# Minibinder mutations against an AraC-type DNA-binding protein from Belliella

The target was an AraC-type DNA-binding protein from Belliella, possibly a single domain of it.

Target sequence: MELEEQEDVIFKLNIAIDFKQVYKDPDLSLTKLASILGVHYGTLSKIIKNKYGVGFRKFLNEVRIKKLIGEIQFESTRPKVEQCMVMSGFRSRITFFNAFRSQTGISLSAYYKSHFQSKNLKIIIFDSVDQEGK

Starting minibinder, 93 residues: MSKKRKALRSLVAGAGFAARQILALSRNGRLEEAEAKAKKAKKELRKNPKAARLERLADQLGKALVRKEPKKIERKVDEILDVAERMLNRLLQ

The predicted pose of the binder on its target:
Amino acid sequence: MELEEQEDVIFKLNIAIDFKQVYKDPDLSLTKLASILGVHYGTLSKIIKNKYGVGFRKFLNEVRIKKLIGEIQFESTRPKVEQCMVMSGFRSRITFFNAFRSQTGISLSAYYKSHFQSKNLKIIIFDSVDQEGK
Amino acid sequence: MSKKRKALRSLVAGAGFAARQILALSRNGRLEEAEAKAKKAKKELRKNPKAARLERLADQLGKALVRKEPKKIERKVDEILDVAERMLNRLLQ
Repeated sequence: MELEEQEDVIFKLNIAIDFKQVYKDPDLSLTKLASILGVHYGTLSKIIKNKYGVGFRKFLNEVRIKKLIGEIQFESTRPKVEQCMVMSGFRSRITFFNAFRSQTGISLSAYYKSHFQSKNLKIIIFDSVDQEGK
Repeated sequence: MSKKRKALRSLVAGAGFAARQILALSRNGRLEEAEAKAKKAKKELRKNPKAARLERLADQLGKALVRKEPKKIERKVDEILDVAERMLNRLLQ
């Protein structure tokens, strides 16, 4: 694979992921992504394997979990599982939980405990002072 | 693609990444962090004259964040993403 060709495809891939957020489409496939990028699906498959060391499906799952974690870090409260599915593009809860644990080493619940504990302490303190019936 | 075009491409893509992060921080009430990211993005964009439009938008976004103007924040983020996308499309040709 020519280095310059691979660099151009990877740049287009990053644009599709980060600007167009194509990973949020639950029906995204290798063929559909290749069409979006204007490259042959076989070429895209090889480039993903060469660059990231994994096949397309595992690559996509890793992107989805990485993007979800990046979005969660900005949330004030713990997103519900259904919100996480929309934010990440996973269609199946089983696939989502397996991918999340595989990539992070812990469950979503455990991640929430470690990530939101200091935020929840601050939020709980403010909410205890300003708590309203909702 | 020349070294200068690759550097501009990376800078422009970075502006888009920053804009999305700024919007997310703003929507979650983390305005100080959003302001810091906007200031950093403006500083980086200022280094390249070909990114002047993005630098002006980043400056306007920073001001909207200071003034706590949610609709203007969203509009400036959208403008940055639109300009960045058009610039990146031209750089790939």

The site on the target had two parts. One was a helix with hydrophobic Phe11, Ile15 and Phe19 among charged residues such as Asp8, Asp18 and Lys20, followed by Gln21 in a loop. The other ran from Gln73 to Ser76, where a helix ends at Phe74.

All structures and binding effects here were model predictions, and experiments might show something different. Each round was built on and compared with the working design, the best one up to that point.

## Round 1: Q21F

Q21F, in binder helix 1, left predicted binding about unchanged. The binder's Gln21 had rested against target Phe74. An aromatic ring could in principle suit that neighbour, but the variant could not be placed reliably on the target, and glutamine stayed.

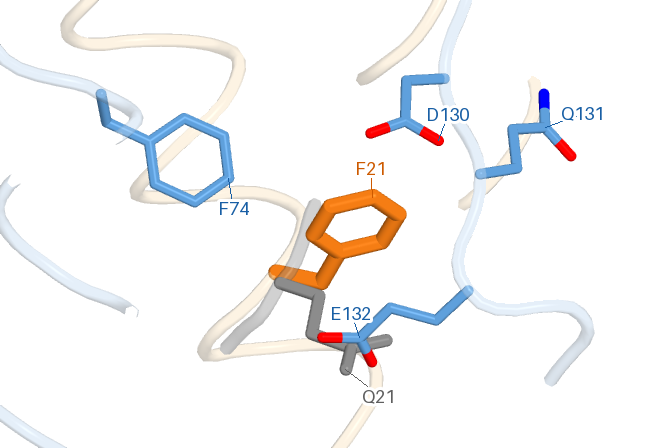
Q21F near target Phe74, with the old side chain in gray, the new one in orange and target residues in blue. Dashes in these pictures mark polar contacts in a single prediction; the text follows the consensus of the predictions, so the two can differ.

## Round 2: G16Y

The predicted effect of G16Y was negative. Gly16, in binder helix 1, had only grazed target Phe19. There may have been too little room for tyrosine, though the variant gave no dependable pose to confirm this. Glycine was retained.

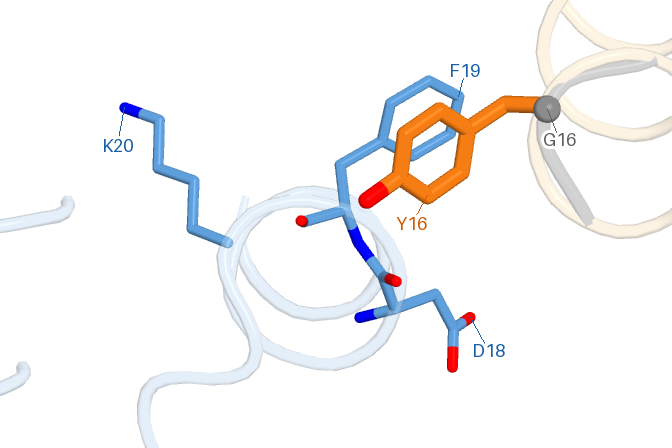
G16Y laid onto the earlier design's pose, beside target Asp18, Phe19 and Lys20.

## Round 3: L88V

L88V, in binder helix 4, brought a large predicted gain and entered the working design. Leucine had touched target Phe11, Ile15 and Phe19, whereas valine met only Phe11. Binder Ala13 also reached Phe11, and binder Leu92 traded that ring for target Asp8, while some contact with target Phe74 and Ser76 was lost. A shorter hydrophobic side chain may have let the helices settle better, but the contacts alone did not explain so large a gain.

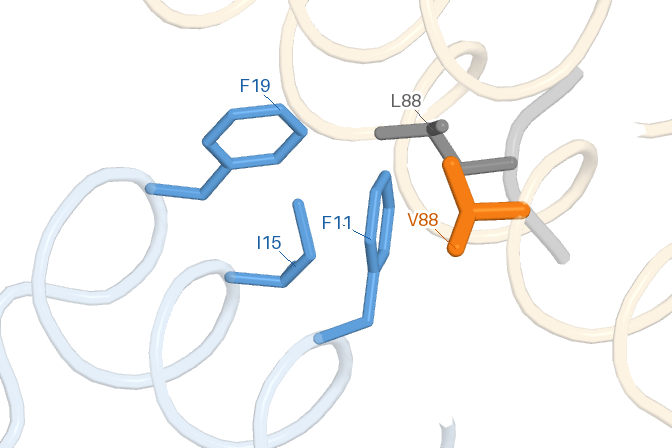
L88V with target Phe11, Ile15 and Phe19.

## Round 4: F17K/R20M

Predicted affinity decreased sharply with F17K/R20M, and the pair was dropped. In binder helix 1, Phe17 had covered target Ile15, Asp18 and Phe19, and Arg20 had hydrogen-bonded to the backbone of the latter two. The variant had no reliable pose. Placing a charge by a hydrophobic patch and removing a hydrogen-bond donor could each have hurt, and their effects could not be separated.

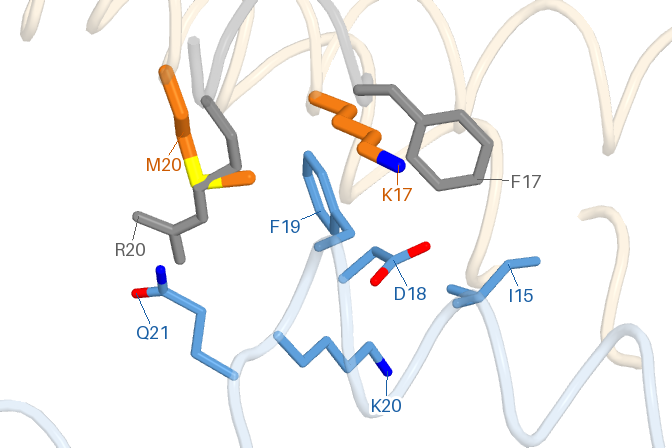
F17K/R20M with target Ile15, Asp18, Phe19, Lys20 and Gln21.

## Round 5: R9I

With R9I, predicted binding was greatly improved, and the mutation was carried forward. Arg9, in binder helix 1, had formed a salt bridge with target Asp8 and leaned on Phe11. Isoleucine lay against both Phe11 and Ile15, probably a better match for this nonpolar surface. The pose shifted, and target Asp8 found new partners in the side chain of binder Lys6 and the backbone of binder Met1.

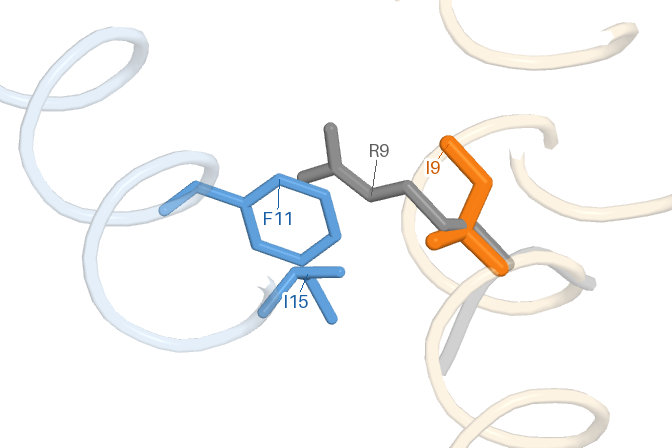
R9I with target Phe11 and Ile15, the old binder laid onto the new pose.

## Round 6: N28K

N28K produced a predicted loss and was not kept. Asn28, at the end of binder helix 1, had hydrogen-bonded to the backbone of target Phe74 and Ser76, bonded further to Ser76 and touched Glu75. Lysine held only the bond to Phe74, and binder Arg30 lost its bond to the backbone of target Gln73. The short amide seemed to fit this turn better than a long, flexible amine.

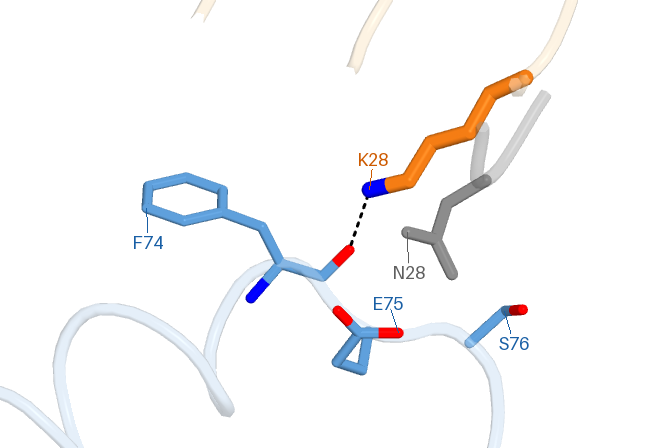
N28K beside target Phe74, Glu75 and Ser76.

## Round 7: A13I

A13I, in binder helix 1, reduced predicted binding. Alanine had touched target Phe19, and isoleucine reached Ile15 as well, as did binder Leu92. However, the backbone bond from binder Met1 to target Asp8 disappeared. The extra bulk may have disturbed an already close fit, and alanine remained.

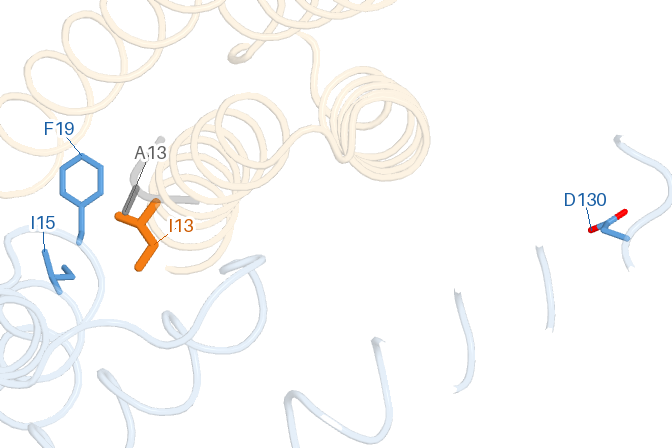
A13I with target Ile15 and Phe19.

## Round 8: S10D/R20K

S10D/R20K had a negative predicted effect and was set aside. In binder helix 1, Asp10 pressed on target Phe11, which serine had only brushed. Binder Lys20 preserved arginine's hydrogen bonds to target Gln21 and the Phe19 backbone. A carboxylate against a nonpolar ring may have been costly, or lysine may have bonded less well, but the contacts did not single out either mutation.

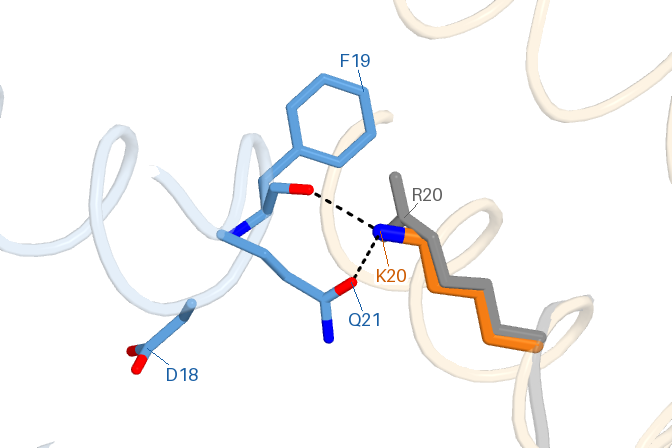
R20K with target Asp18, Phe19 and Gln21.

## Round 9: V88K

A large predicted loss followed V88K. In the working design, Val88 of helix 4 now sat against target Phe19, while the lysine variant yielded no trustworthy pose. Burying a charge beside that ring was a likely cause. Valine stayed.

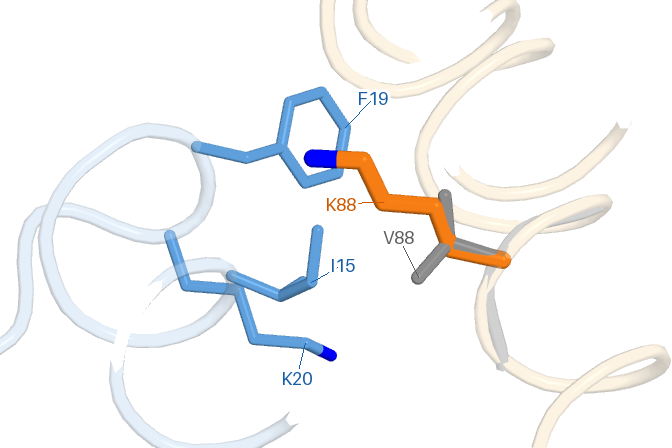
V88K laid onto the earlier design's pose, near target Ile15, Phe19 and Lys20.

## Round 10: R20S

Predicted binding was greatly reduced by R20S, so arginine was retained. Binder Arg20 had hydrogen-bonded to the target's Phe19 backbone and to Gln21, against which it also lay. Serine made no lasting contact, presumably because it was too short to span the gap. Farther along helix 1, binder Asn28 also lost its packing against target Phe74.

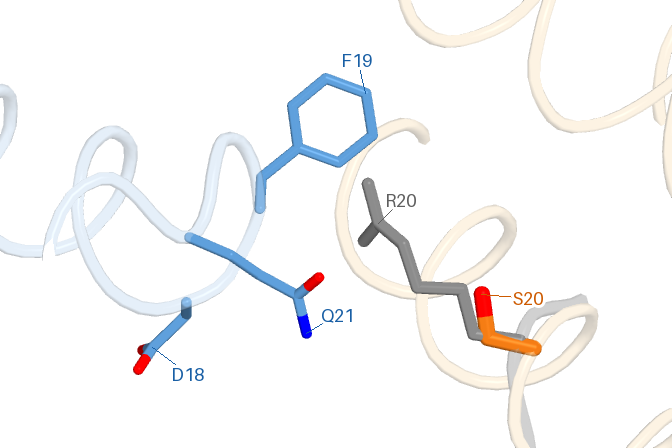
R20S with target Asp18, Phe19 and Gln21.

## Round 11: N28L

N28L decreased predicted affinity and was discarded. Leucine touched target Phe74 and Ser76 but made none of asparagine's hydrogen bonds, and binder Arg30 again let go of target Gln73. Since leucine and asparagine are similar in shape, this suggested that the position depended on polar bonding as well as on filling space.

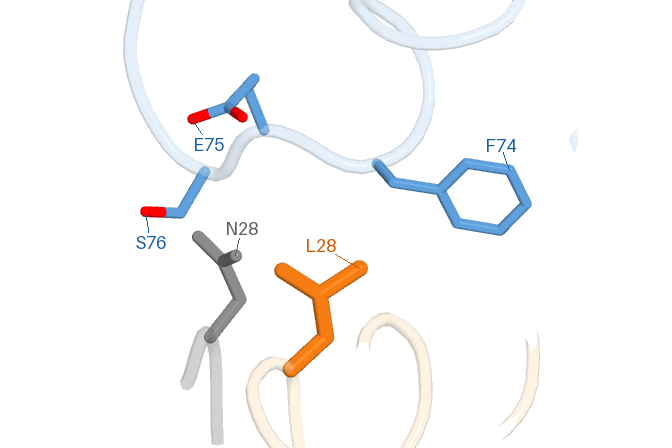
N28L beside target Phe74, Glu75 and Ser76.

## Round 12: E32K

Predicted binding was essentially unchanged by E32K. Neither glutamate nor lysine at this position in binder helix 2 engaged the target consistently, which probably explained why a charge reversal was tolerated. The working design kept Glu32.

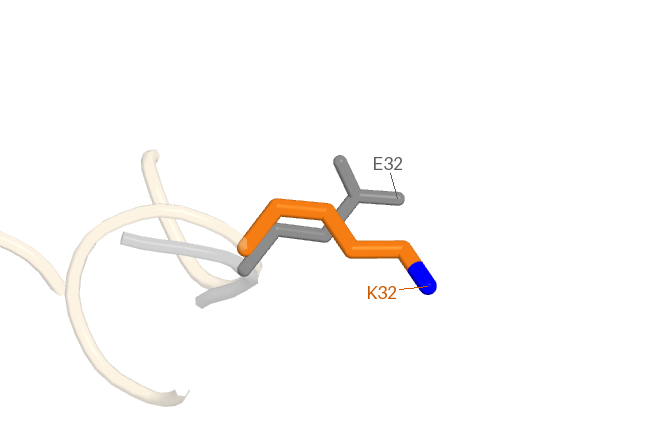
E32K, with no target residue close enough to be drawn.

## Round 13: N28S/L81A

The predicted effect of N28S/L81A was strongly negative, and neither mutation was adopted. Binder Ser28 lost asparagine's hold on target Phe74 through Ser76, and Ala81, in binder helix 4, gave up leucine's faint contact with target Phe19. Binder Gln21 and Ala24 also came away from Phe74. The earlier results at position 28 made serine a plausible cause, although L81A could have contributed.

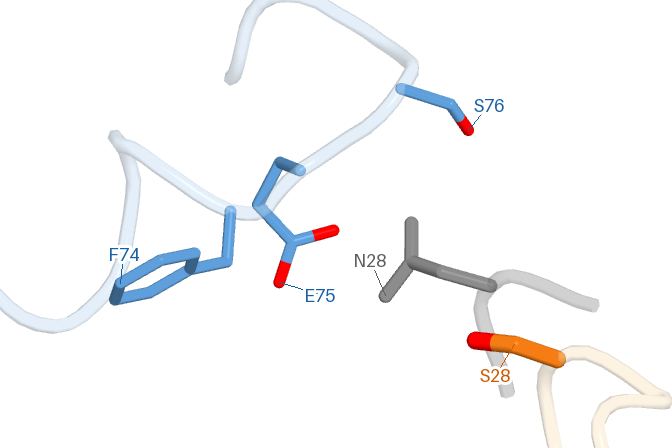
N28S beside target Phe74, Glu75 and Ser76.

## Round 14: K40H

K40H was about neutral for predicted affinity. This position, also in binder helix 2, had no persistent contact with the target as either lysine or histidine. Lys40 was left in place.

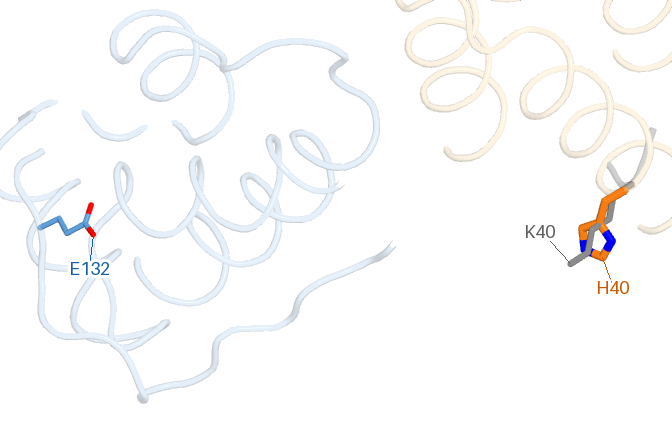
K40H with target Glu132.

## Round 15: M1P/F17I

M1P/F17I gave a predicted gain, and both mutations joined the working design. At the binder's N-terminus, Met1 had touched target Phe11 and bonded through its backbone to Asp8, whereas proline simply rested on Asp8. In binder helix 1, Phe17 had by now only skimmed target Asp18 and Phe19, and isoleucine packed against both. The branched side chain may have fitted there better than the ring, but this round did not separate the two mutations.

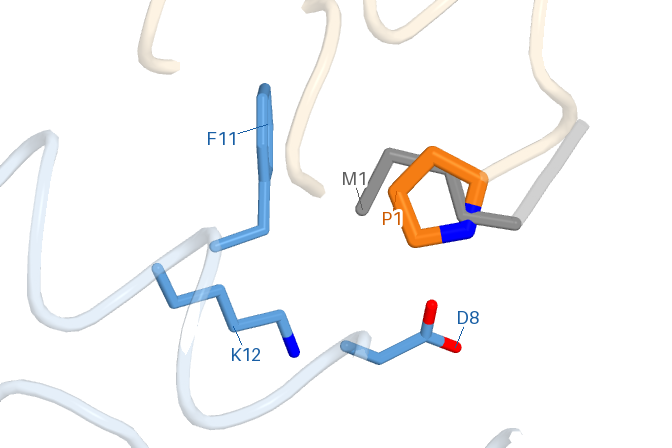
M1P with target Asp8, Phe11 and Lys12.

## Round 16: P1M/K37I

P1M/K37I left predicted binding much as it was and was not carried forward. Binder Met1 recovered its former contacts with target Asp8 and Phe11, while position 37, in helix 2, made no stable contact before or after. This pointed to F17I as the likelier source of the preceding gain, provided K37I was not masking an effect.

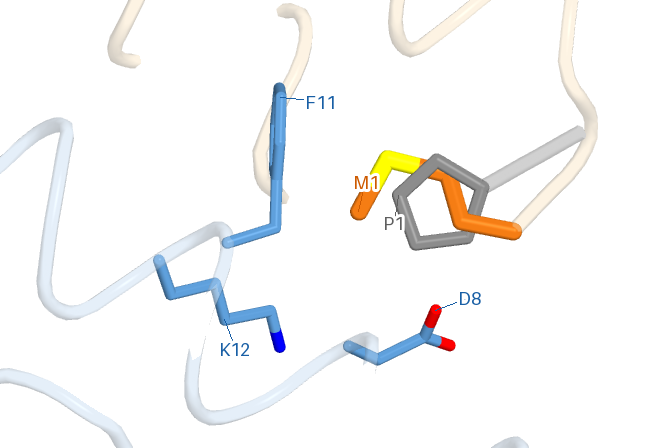
P1M with target Asp8, Phe11 and Lys12.

## Round 17: A13W

Predicted affinity decreased with A13W, and alanine was kept. Where binder Ala13 had met only target Phe19, tryptophan spread over Phe11, Asn14 and Ile15 too. Meanwhile binder Ile17 lost contact with Phe19, and binder Glu85 lost its salt bridge to target Lys20. As with isoleucine, a larger residue here appeared to make its contacts at the expense of others.

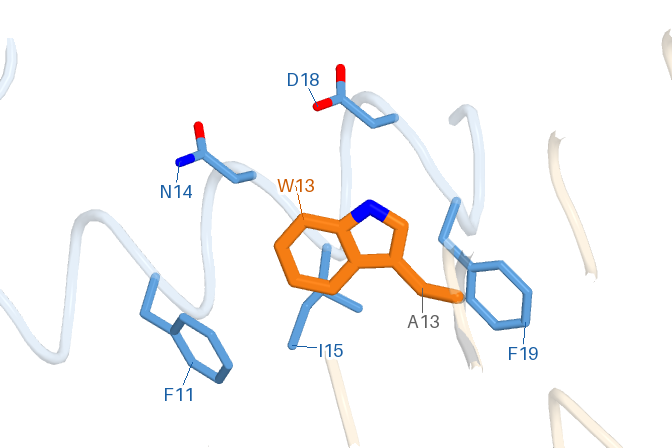
A13W with target Phe11, Asn14, Ile15, Asp18 and Phe19.

## Round 18: A13S/I17V

The predicted effect of A13S/I17V was roughly neutral. Binder Ser13 touched target Phe19 as alanine had, consistent with a preference for small residues there. Binder Val17 kept isoleucine's contact with Phe19 but not with target Asp18. The working design retained Ala13 and Ile17.

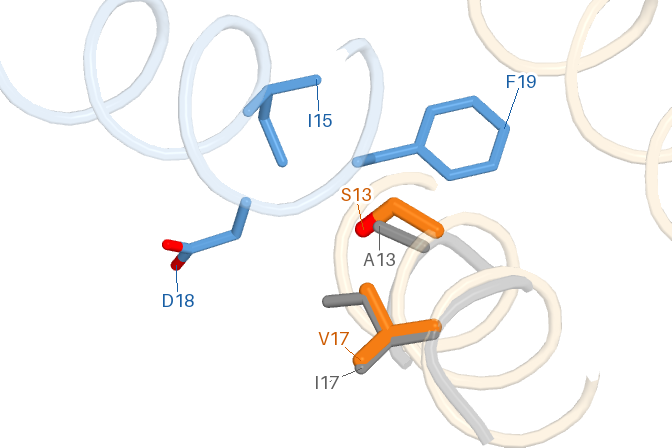
A13S/I17V with target Ile15, Asp18 and Phe19.

## The final design: M1P/R9I/F17I/L88V

The best design overall came from round 15. It carried M1P/R9I/F17I/L88V, had a confidently modelled interface and showed a large predicted gain over the start.

Final sequence: PSKKRKALISLVAGAGIAARQILALSRNGRLEEAEAKAKKAKKELRKNPKAARLERLADQLGKALVRKEPKKIERKVDEILDVAERMVNRLLQ

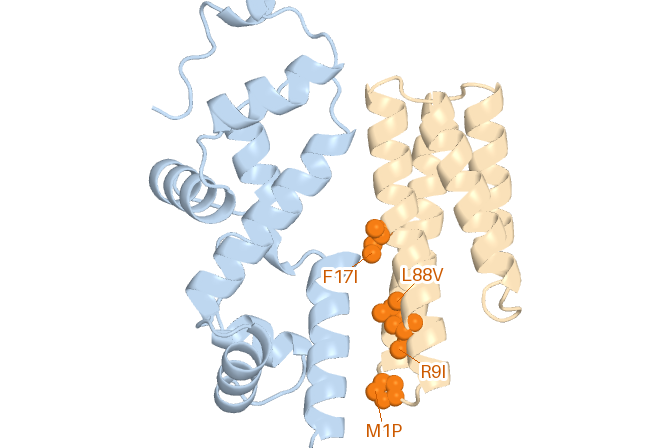
The whole final complex, with the target in pale blue, the binder in pale orange and the M1P/R9I/F17I/L88V side chains as orange spheres.

## What this target wants from a binder

Against target Phe11, Ile15 and Phe19, the predictions favored compact, branched hydrophobic side chains: isoleucine at binder position 9, valine at 88 and, less certainly, isoleucine or valine at 17. A small residue suited position 13.

Around that patch, the favored binder residues were polar. Arg20 reached target Gln21 and the Phe19 backbone, and Asn28 bonded to the backbone of target Phe74 and Ser76. The final model also had binder Gln21, Ala24 and Leu25 around target Phe74, and salt bridges from binder Lys6 and Glu85 to target Asp8 and Lys20, though their individual value was not established.

The predictions argued against bulk at binder positions 13 and 16, lysine at 88, and replacing Arg20 or Asn28. The mutations tried in helix 2, off the interface, offered no evident predicted benefit.